# Substitutions in a minibinder against molybdopterin biosynthesis protein MoeE

Target, MoeE from Thermoprotei: MIFKLCEKLPPMEEVEKQLRFNENTGCYVIFTGVVRGLTGDGEKVLGLYYEANESLASKVFSKIVEKAKKGIGIHDAVLYHKIGYAKVGEKVMYVGVSARGRAEAFEAIQELVNRIKKEVPIWKKEITESKEYWVGVKE

Starting binder: QSKEEKEKEQLLAKLKALAERYSKKYGVNMTAEENSNGVIVVKVSGEGADDALIEAYLRALELARSKPALRNKMPELLNFYIEEAQ

Computed backbone of the complex, before any changes:
Amino acid sequence: MIFKLCEKLPPMEEVEKQLRFNENTGCYVIFTGVVRGLTGDGEKVLGLYYEANESLASKVFSKIVEKAKKGIGIHDAVLYHKIGYAKVGEKVMYVGVSARGRAEAFEAIQELVNRIKKEVPIWKKEITESKEYWVGVKE
Amino acid sequence: QSKEEKEKEQLLAKLKALAERYSKKYGVNMTAEENSNGVIVVKVSGEGADDALIEAYLRALELARSKPALRNKMPELLNFYIEEAQ
């Protein structure tokens, strides 16, 4: 398992190398988060700014991965997340999973991405033409 | 008193109660206090501190999700950390 905060995301090839396999691993899936150019109401996004509580974020992610290993049965998971300023179109997150088969991998990637966005203390400030504000906690 | 101040007082009261309960449950020393800058600081020390801190943090997120004045201010209002032995 890897959790890493990065001022610059590494190349995808590094992420793939760090994702651990075993002799029964049949696939892996990588989710990439990218900065969108518009808000929900159509205002132009100039960029995002990310902060994190690194120690707490690492612990929360580790717990999420532990549950996925026991419940879904994945082999490994990784999270790389950008910190600092990110422009529109920039990649800001990689989430990778390895598993025996595609059913486990697809279920786990959806669960991990959803829980990371909901629970891991990585905070996003949205910077638009008119204002900047921290994005709120989802219901 | 503003809506944000009322909602923050409610969150602090909940976290103080939770700190007492979690200190017993996990065998740790957990506290929740507001500092001079108006930030709620949750500290945990002792064996089991990781689990206690994670659970306290997740409960704070759940509460903040339901409170419009707090949900956009989480990084400014809350600080969670493990206190190193001194």
């Amino acid at each position: 398992m890897i959790f890493k905060l990065c001022e610059k995301l590494p190349p995808m090839e590094e992420v793939e190398k760090q994702l651990r396999f075993n002799e029964n691993t049949g696939c892996y899936v990588i989710f990439t988060g990218v900065v969108r150019g518009l808000t929900g109401d159509g205002e132009k996004v100039l960029g995002l700014y990310y902060e994190a509580n690194e120690s707490l974020a690492s612990k929360v992610f580790s717990k999420i991965v532990e549950k996925a290993k026991k419940g879904i049965g994945i082999h490994d998971a990784v999270l790389y997340h950008k910190i600092g300023y990110a422009k529109v179109g920039e990649k800001v997150m990689y989430v990778g999973v390895s598993a025996r088969g595609r059913a486990e991998a697809f279920e786990a990637i959806q669960e991990l991405v959803n829980r990371i966005k909901k629970e891991v203390p990585i905070w996003k400030k949205e910077i638009t033409e008119s204002k900047e504000y921290w994005v709120g906690v989802k219901e | 008193q503003s809506k944000e101040e009322k909602e923050k007082e409610q969150l602090l009261a909940k976290l103080k109660a939770l700190a007492e309960r979690y200190s017993k449950k996990y065998g740790v020393n957990m506290t929740a206090e507001e500092n001079s800058n108006g930030v709620i600081v949750v500290k945990v020390s002792g064996e089991g501190a990781d689990d206690a801190l994670i659970e306290a943090y997740l409960r704070a997120l759940e509460l903040a999700r339901s409170k419009p004045a707090l949900r956009n201010k989480m990084p400014e209002l809350l600080n969670f950390y493990i206190e190193e032995a001194q």

All structures and effects described here come from a computer model's assessment of the interface, not from measurement.

## The binder's second helix

In round 1, p.Ile54Phe was predicted to destabilize the complex severely. Ile54, in the binder's second helix, had rested against target Lys59, but the variant could not be docked reliably. A rigid aromatic ring may have been too large for this spot.

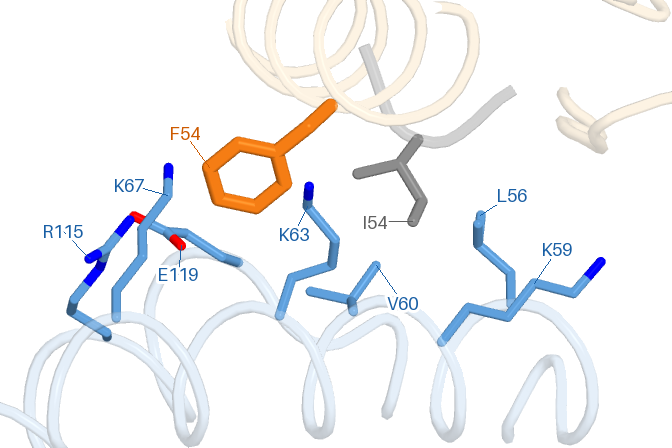
p.Ile54Phe near Lys59, Val60 and Lys63, with the old side chain in gray, the new one in orange and target residues in blue. In every panel, a dashed line is a polar contact in that particular model; a bond that most other predictions lack is treated as absent in the text.

Round 2 introduced p.Leu61Phe, and predicted affinity fell sharply. Further along the same helix, Leu61 had touched target Glu119 and Val137. The model gave no dependable placement for the variant, perhaps because the space suited leucine but not a broader ring.

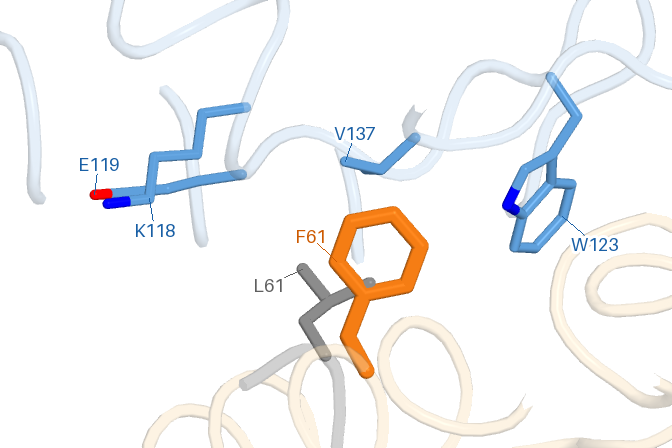
p.Leu61Phe with target Glu119 and Val137.

## The loop, strand and neighboring helix

In round 3, p.Arg71Gln + p.Phe80Asn ranked about level with the parent sequence, still the starting binder, and was not kept. Loop residue 71 lost its backbone hydrogen bond to target Val137, and strand residue 80 lost its contacts with target Asn53 and Leu56. New hydrogen bonds from binder Asn79 to target Asn53, and a salt bridge from binder Asp51 to target Lys63, may have compensated.

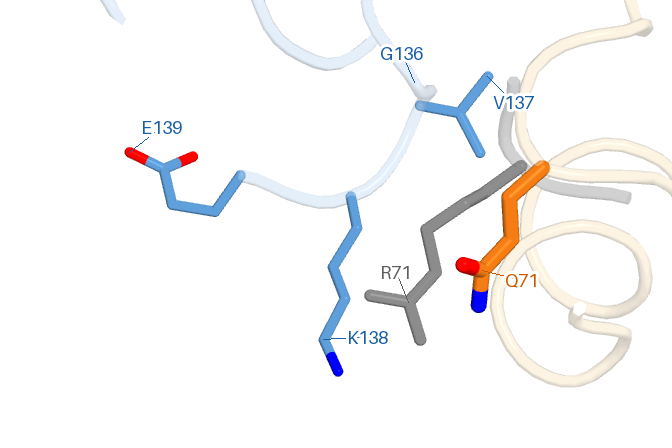
p.Arg71Gln beside target Gly136, Val137 and Lys138.

Predicted affinity was much lower with p.Glu55Trp + p.Leu58Met in round 4. Binder Glu55 had formed a salt bridge with target Lys63, whereas tryptophan found no lasting partner. Met58 kept leucine's contact with target Glu119 and also reached Val60. The lost charge pair was a plausible cause, although neither helix substitution was tested alone.

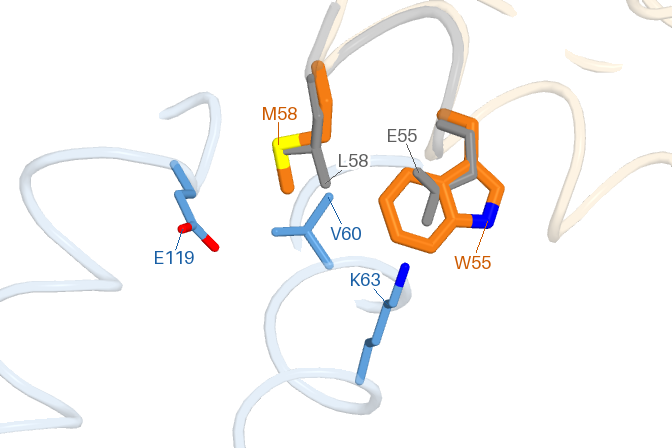
p.Glu55Trp + p.Leu58Met with target Val60, Lys63 and Glu119.

Round 5, p.Tyr57Ile + p.Phe80Ile, was predicted to be highly damaging, and the binding arrangement became uncertain. Tyr57, in the helix, had lain against target Leu56, Val60, Glu119 and Pro121 and hydrogen-bonded to the Glu119 backbone. Isoleucine has neither its broad ring nor its hydroxyl. Since Phe80 had been replaced harmlessly in round 3, suspicion fell on the loss of tyrosine, without proof.

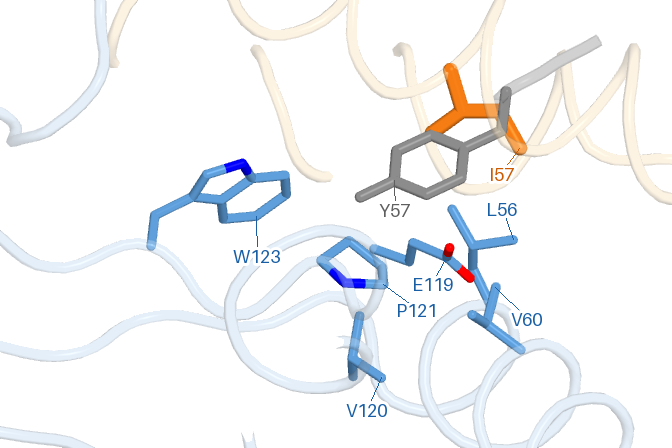
p.Tyr57Ile among target Leu56, Val60, Glu119 and Pro121.

The loop substitution p.Asn72Gln was predicted to be tolerated in round 6, but brought no gain and was dropped. Asparagine had hydrogen-bonded to the backbone of target Gly136; the longer glutamine leaned on target Tyr133 instead. Binder Arg71 also lost its backbone bond, suggesting that this loop had some freedom in how it met the target.

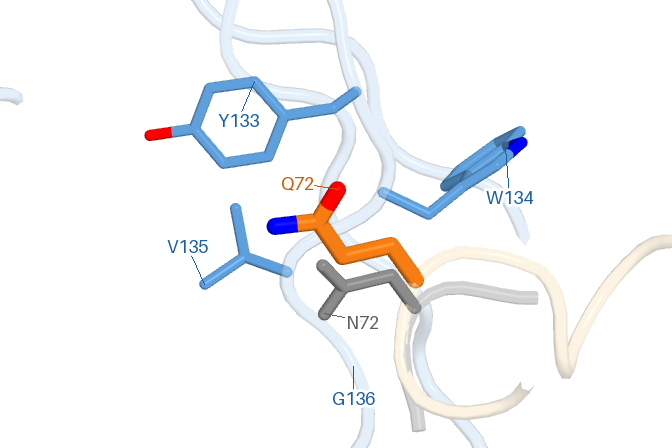
p.Asn72Gln near target Tyr133 and Gly136.

## Facing the target's lysines and tryptophans

With p.Ile54Val + p.Pro75His in round 7, predicted affinity increased. The smaller Val54 touched target Val60 as well as Lys59. In the loop, His75 retained proline's contacts with target Trp123 and Trp134 and added a hydrogen bond to Trp134, while binder Glu76 slipped off that residue. Either substitution could have helped, and both entered the parent sequence.

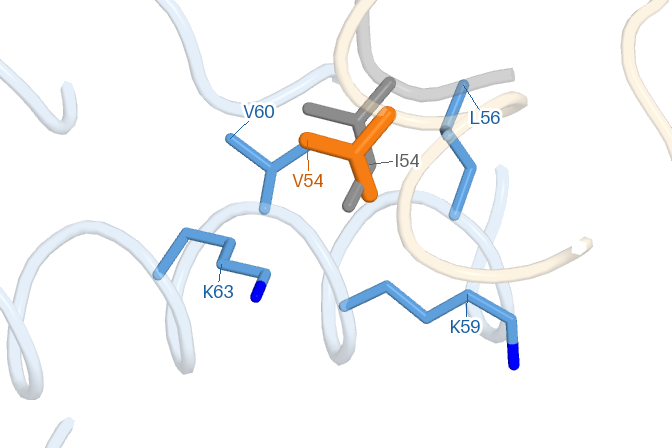
p.Ile54Val with target Lys59 and Val60.

In round 8, p.Asn72Ser + p.Met74Tyr ranked worse than this new parent. Ser72 only grazed target Gly136, which asparagine had contacted, while Tyr74 engaged target Trp123 and Val137 more than methionine had. However, binder His75 lost its hydrogen bond and binder Leu61 parted from target Glu119. The altered loop may have gained local contact at its neighbors' expense.

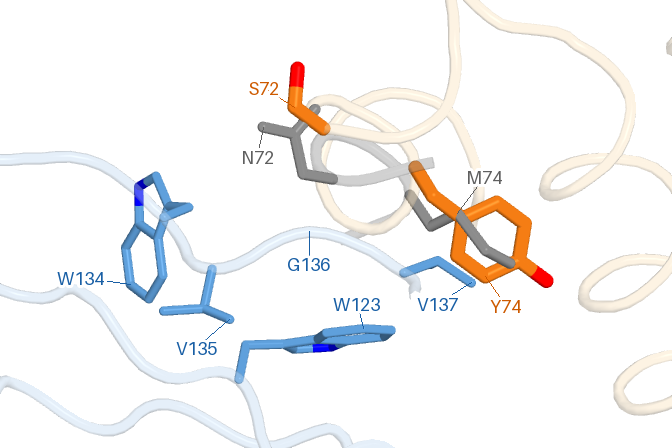
p.Asn72Ser + p.Met74Tyr near target Trp123, Gly136 and Val137.

Round 9 tested p.Asp50Tyr + p.Val54Trp, which was predicted to destabilize the complex greatly. Binder Asp50 had formed a salt bridge with target Lys59, and Val54 had sat against Lys59 and Val60. No trustworthy arrangement emerged for the variant. Removing the negative charge and crowding position 54, as suspected in round 1, were both possible causes.

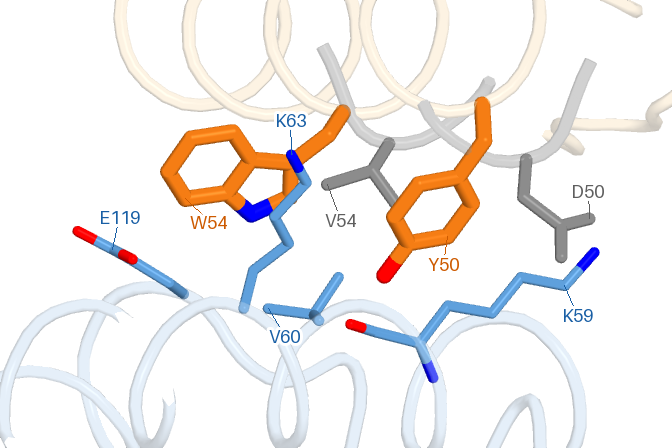
p.Asp50Tyr + p.Val54Trp facing target Lys59, Val60 and Lys63.

Predicted affinity dropped steeply with p.Val54Leu in round 10. Leucine still touched target Lys59 and Val60, but binder Leu53 lost target Leu56, and binder His75 switched its hydrogen bond from target Trp134 to Glu51. The longer side chain may have shifted the helix, illustrating how a conservative substitution can keep its own contacts while disturbing others.

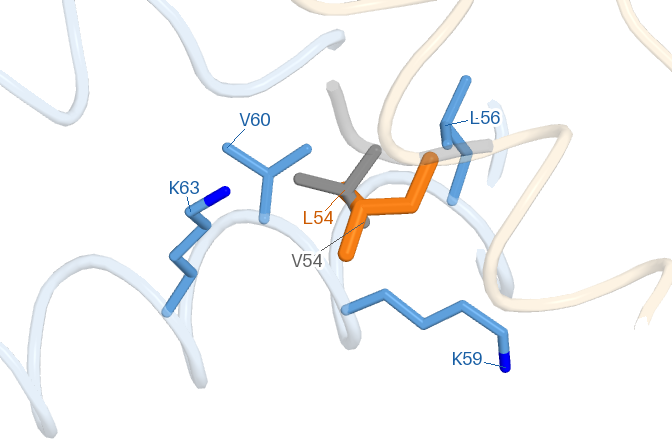
p.Val54Leu near target Leu56, Lys59 and Val60.

In round 11, p.Glu76Lys + p.Ile82Val was predicted to be advantageous, and both substitutions joined the parent sequence. Loop residue Glu76 had lacked a steady partner, whereas lysine formed a salt bridge with target Glu51 and lay against Trp134, although binder His75 lost its hydrogen bond. Strand residue 82 only brushed target Lys59 before and after. The charge reversal was therefore the likelier contributor, though it was not isolated.

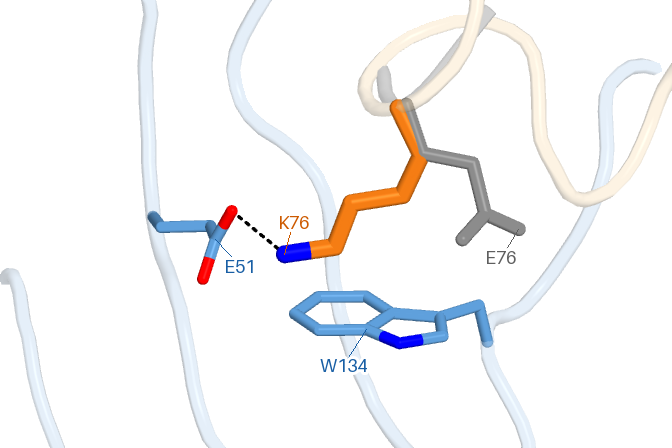
p.Glu76Lys with target Glu51 and Trp134.

Round 12, p.Leu53Lys, ranked far below the updated parent. Binder Leu53, in the helix, had contacted target Leu56 and Lys59. Lysine still reached Leu56 but put a positive charge close to Lys59, where repulsion was likely. The salt bridges of binder Asp51 and Lys76 also disappeared, and new bonds from binder Glu55 and His75 apparently could not make up for this.

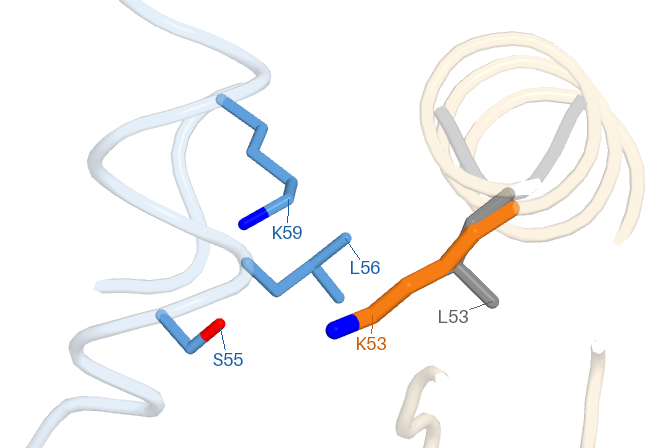
p.Leu53Lys beside target Leu56 and Lys59.

## Around the target's C-terminal loop

Predicted affinity was higher with p.Ala64Val in round 13, and the substitution was carried forward. Alanine, in the second helix, had made no consistent contact, but valine reached target Val137, as did binder Met74. Binder Asn72 meanwhile let go of target Gly136. The two extra methyl groups probably completed a small hydrophobic cluster around Val137.

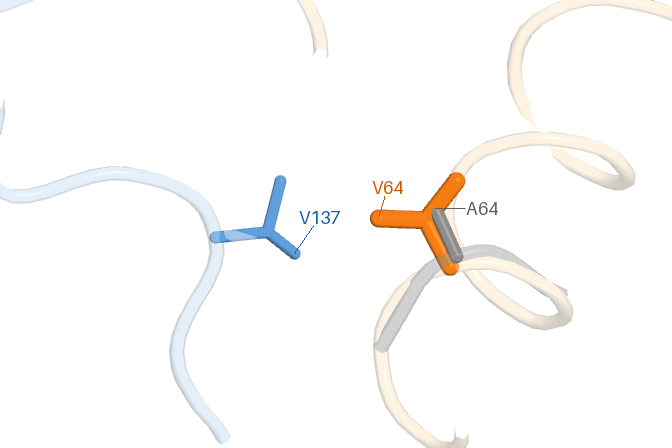
p.Ala64Val next to target Val137.

In round 14, p.Arg71Lys left predicted affinity essentially unchanged and was not adopted. Lysine preserved the backbone hydrogen bond to target Val137 and added a salt bridge with Glu139. A charge pair at the target's chain end, probably mobile and exposed to water, may have been worth little.

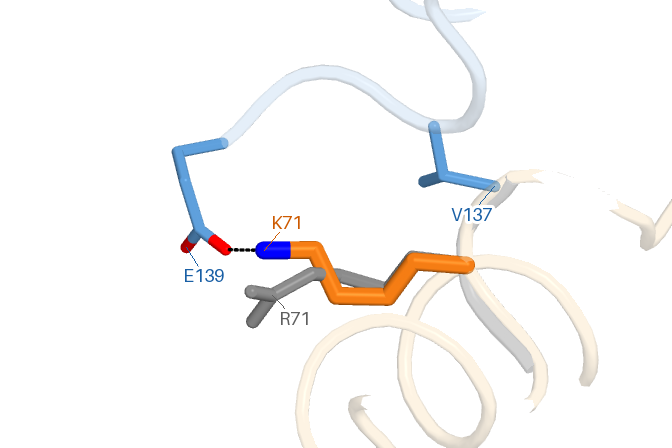
p.Arg71Lys with target Val137 and Glu139.

## Across the helix face and its flanks

Round 15 restored two starting residues with p.Val54Ile + p.Lys76Glu, and predicted affinity decreased. Val54 had by then been touching target Lys59, Val60 and Lys63, whereas isoleucine met only Lys59. Glu76 could not pair with the likewise negative target Glu51 and scarcely reached Trp134. This supported the earlier choices together, without separating their contributions.

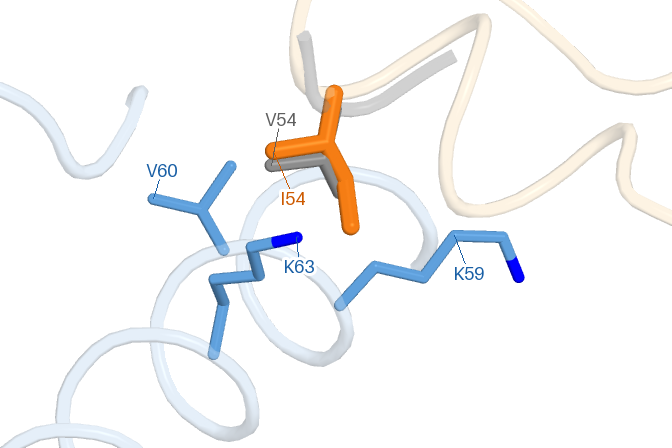
p.Val54Ile facing target Lys59, Val60 and Lys63.

The helix substitution p.Arg65Gln in round 16 was predicted to be very damaging. Arginine had stretched across target Lys118, Val137 and Glu139 and hydrogen-bonded to the Lys138 backbone. The shorter glutamine merely skimmed Val137, and binder Val64 and Arg71 lost their hold on that residue too. Arginine thus appeared to help secure the target's tail against the binder.

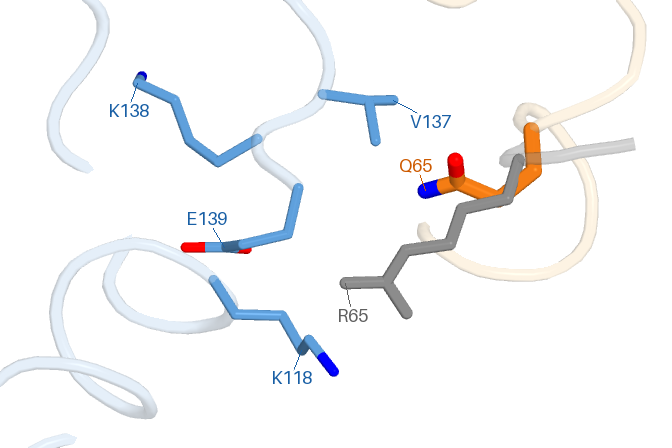
p.Arg65Gln near target Lys118, Val137, Lys138 and Glu139.

In round 17, p.Leu53Ile + p.Val54Ile was predicted to destabilize the complex. Ile53 made only marginal contact with target Leu56, where leucine had sat firmly, and Ile54 lacked valine's contact with target Val60. The salt bridge from binder Asp51 to target Lys63 also vanished. Both positions remained hydrophobic, so side-chain shape probably mattered.

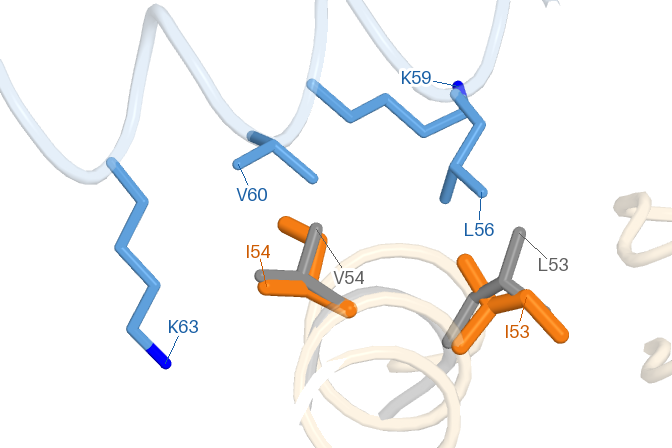
p.Leu53Ile + p.Val54Ile with target Leu56, Lys59, Val60 and Lys63.

Round 18, p.Arg65Met, ranked worse than the parent sequence, though less drastically than glutamine had. Methionine maintained contact with target Val137 but lost Lys118, Glu139 and the bond to the Lys138 backbone. A long nonpolar chain seemed to replace part of arginine's role, but not the reach and hydrogen bonding of its guanidinium tip.

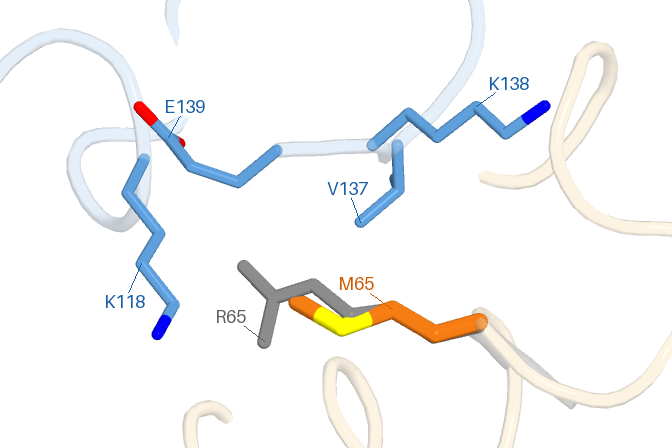
p.Arg65Met near target Lys118, Val137, Lys138 and Glu139.

For p.Arg21Glu + p.Arg71Lys in round 19, predicted affinity stayed about the same, and the parent was retained. Position 21, in the binder's first helix, had no stable target contact with either charge. Lys71 kept the backbone bond to target Val137, this time without the salt bridge, consistent with that charge pair mattering little.

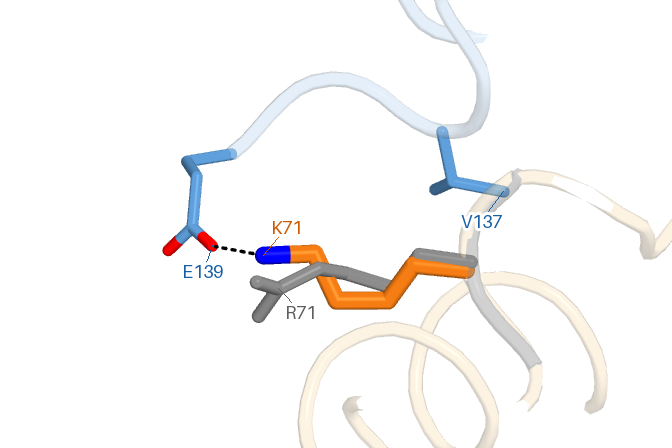
p.Arg71Lys beside target Val137 and Glu139.

## What the target favors

The best design came from round 13 and carried p.Ile54Val + p.Ala64Val + p.Pro75His + p.Glu76Lys + p.Ile82Val. It ranked far better than the starting binder, and its interface was predicted with confidence.

Final binder: QSKEEKEKEQLLAKLKALAERYSKKYGVNMTAEENSNGVIVVKVSGEGADDALVEAYLRALELVRSKPALRNKMHKLLNFYVEEAQ

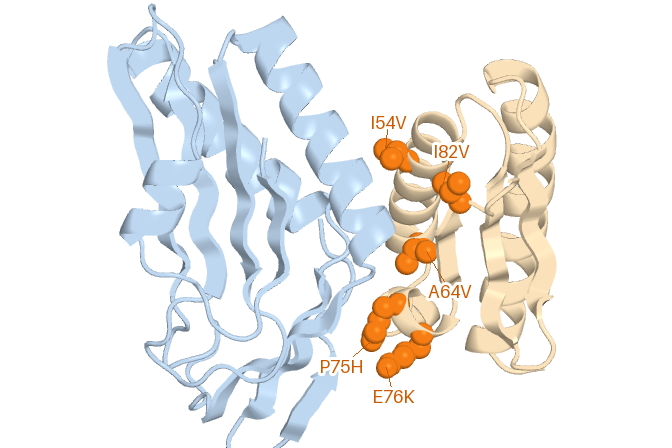
The final complex, with the target in pale blue, the binder in pale orange and side chains that differ from the start as orange spheres.

The predictions favored a closely fitting helix with Leu53, a compact Val54 and an aromatic, hydrogen-bonding Tyr57 over the target patch formed by Leu56, Lys59, Val60, Glu119 and Pro121. Beside it, binder Asp50 and Asp51 complemented target Lys59 and Lys63. Around target Val137, the preferred design placed hydrophobic Leu61, Val64 and Met74, with the long Arg65 bonding to the target's backbone. In the binder's loop, His75 lay against target Trp123 and Trp134, and a positive Lys76 faced target Glu51, although these two residues were only assessed alongside other substitutions. Binder positions 21, 71, 72 and 80 were more forgiving.

The predictions argued against larger side chains at binder position 54, phenylalanine at 61, a positive charge at 53 and shorter, uncharged replacements for Arg65. With less certainty, because the substitutions came in pairs, they also discouraged giving up binder Tyr57, Asp50 or Glu55.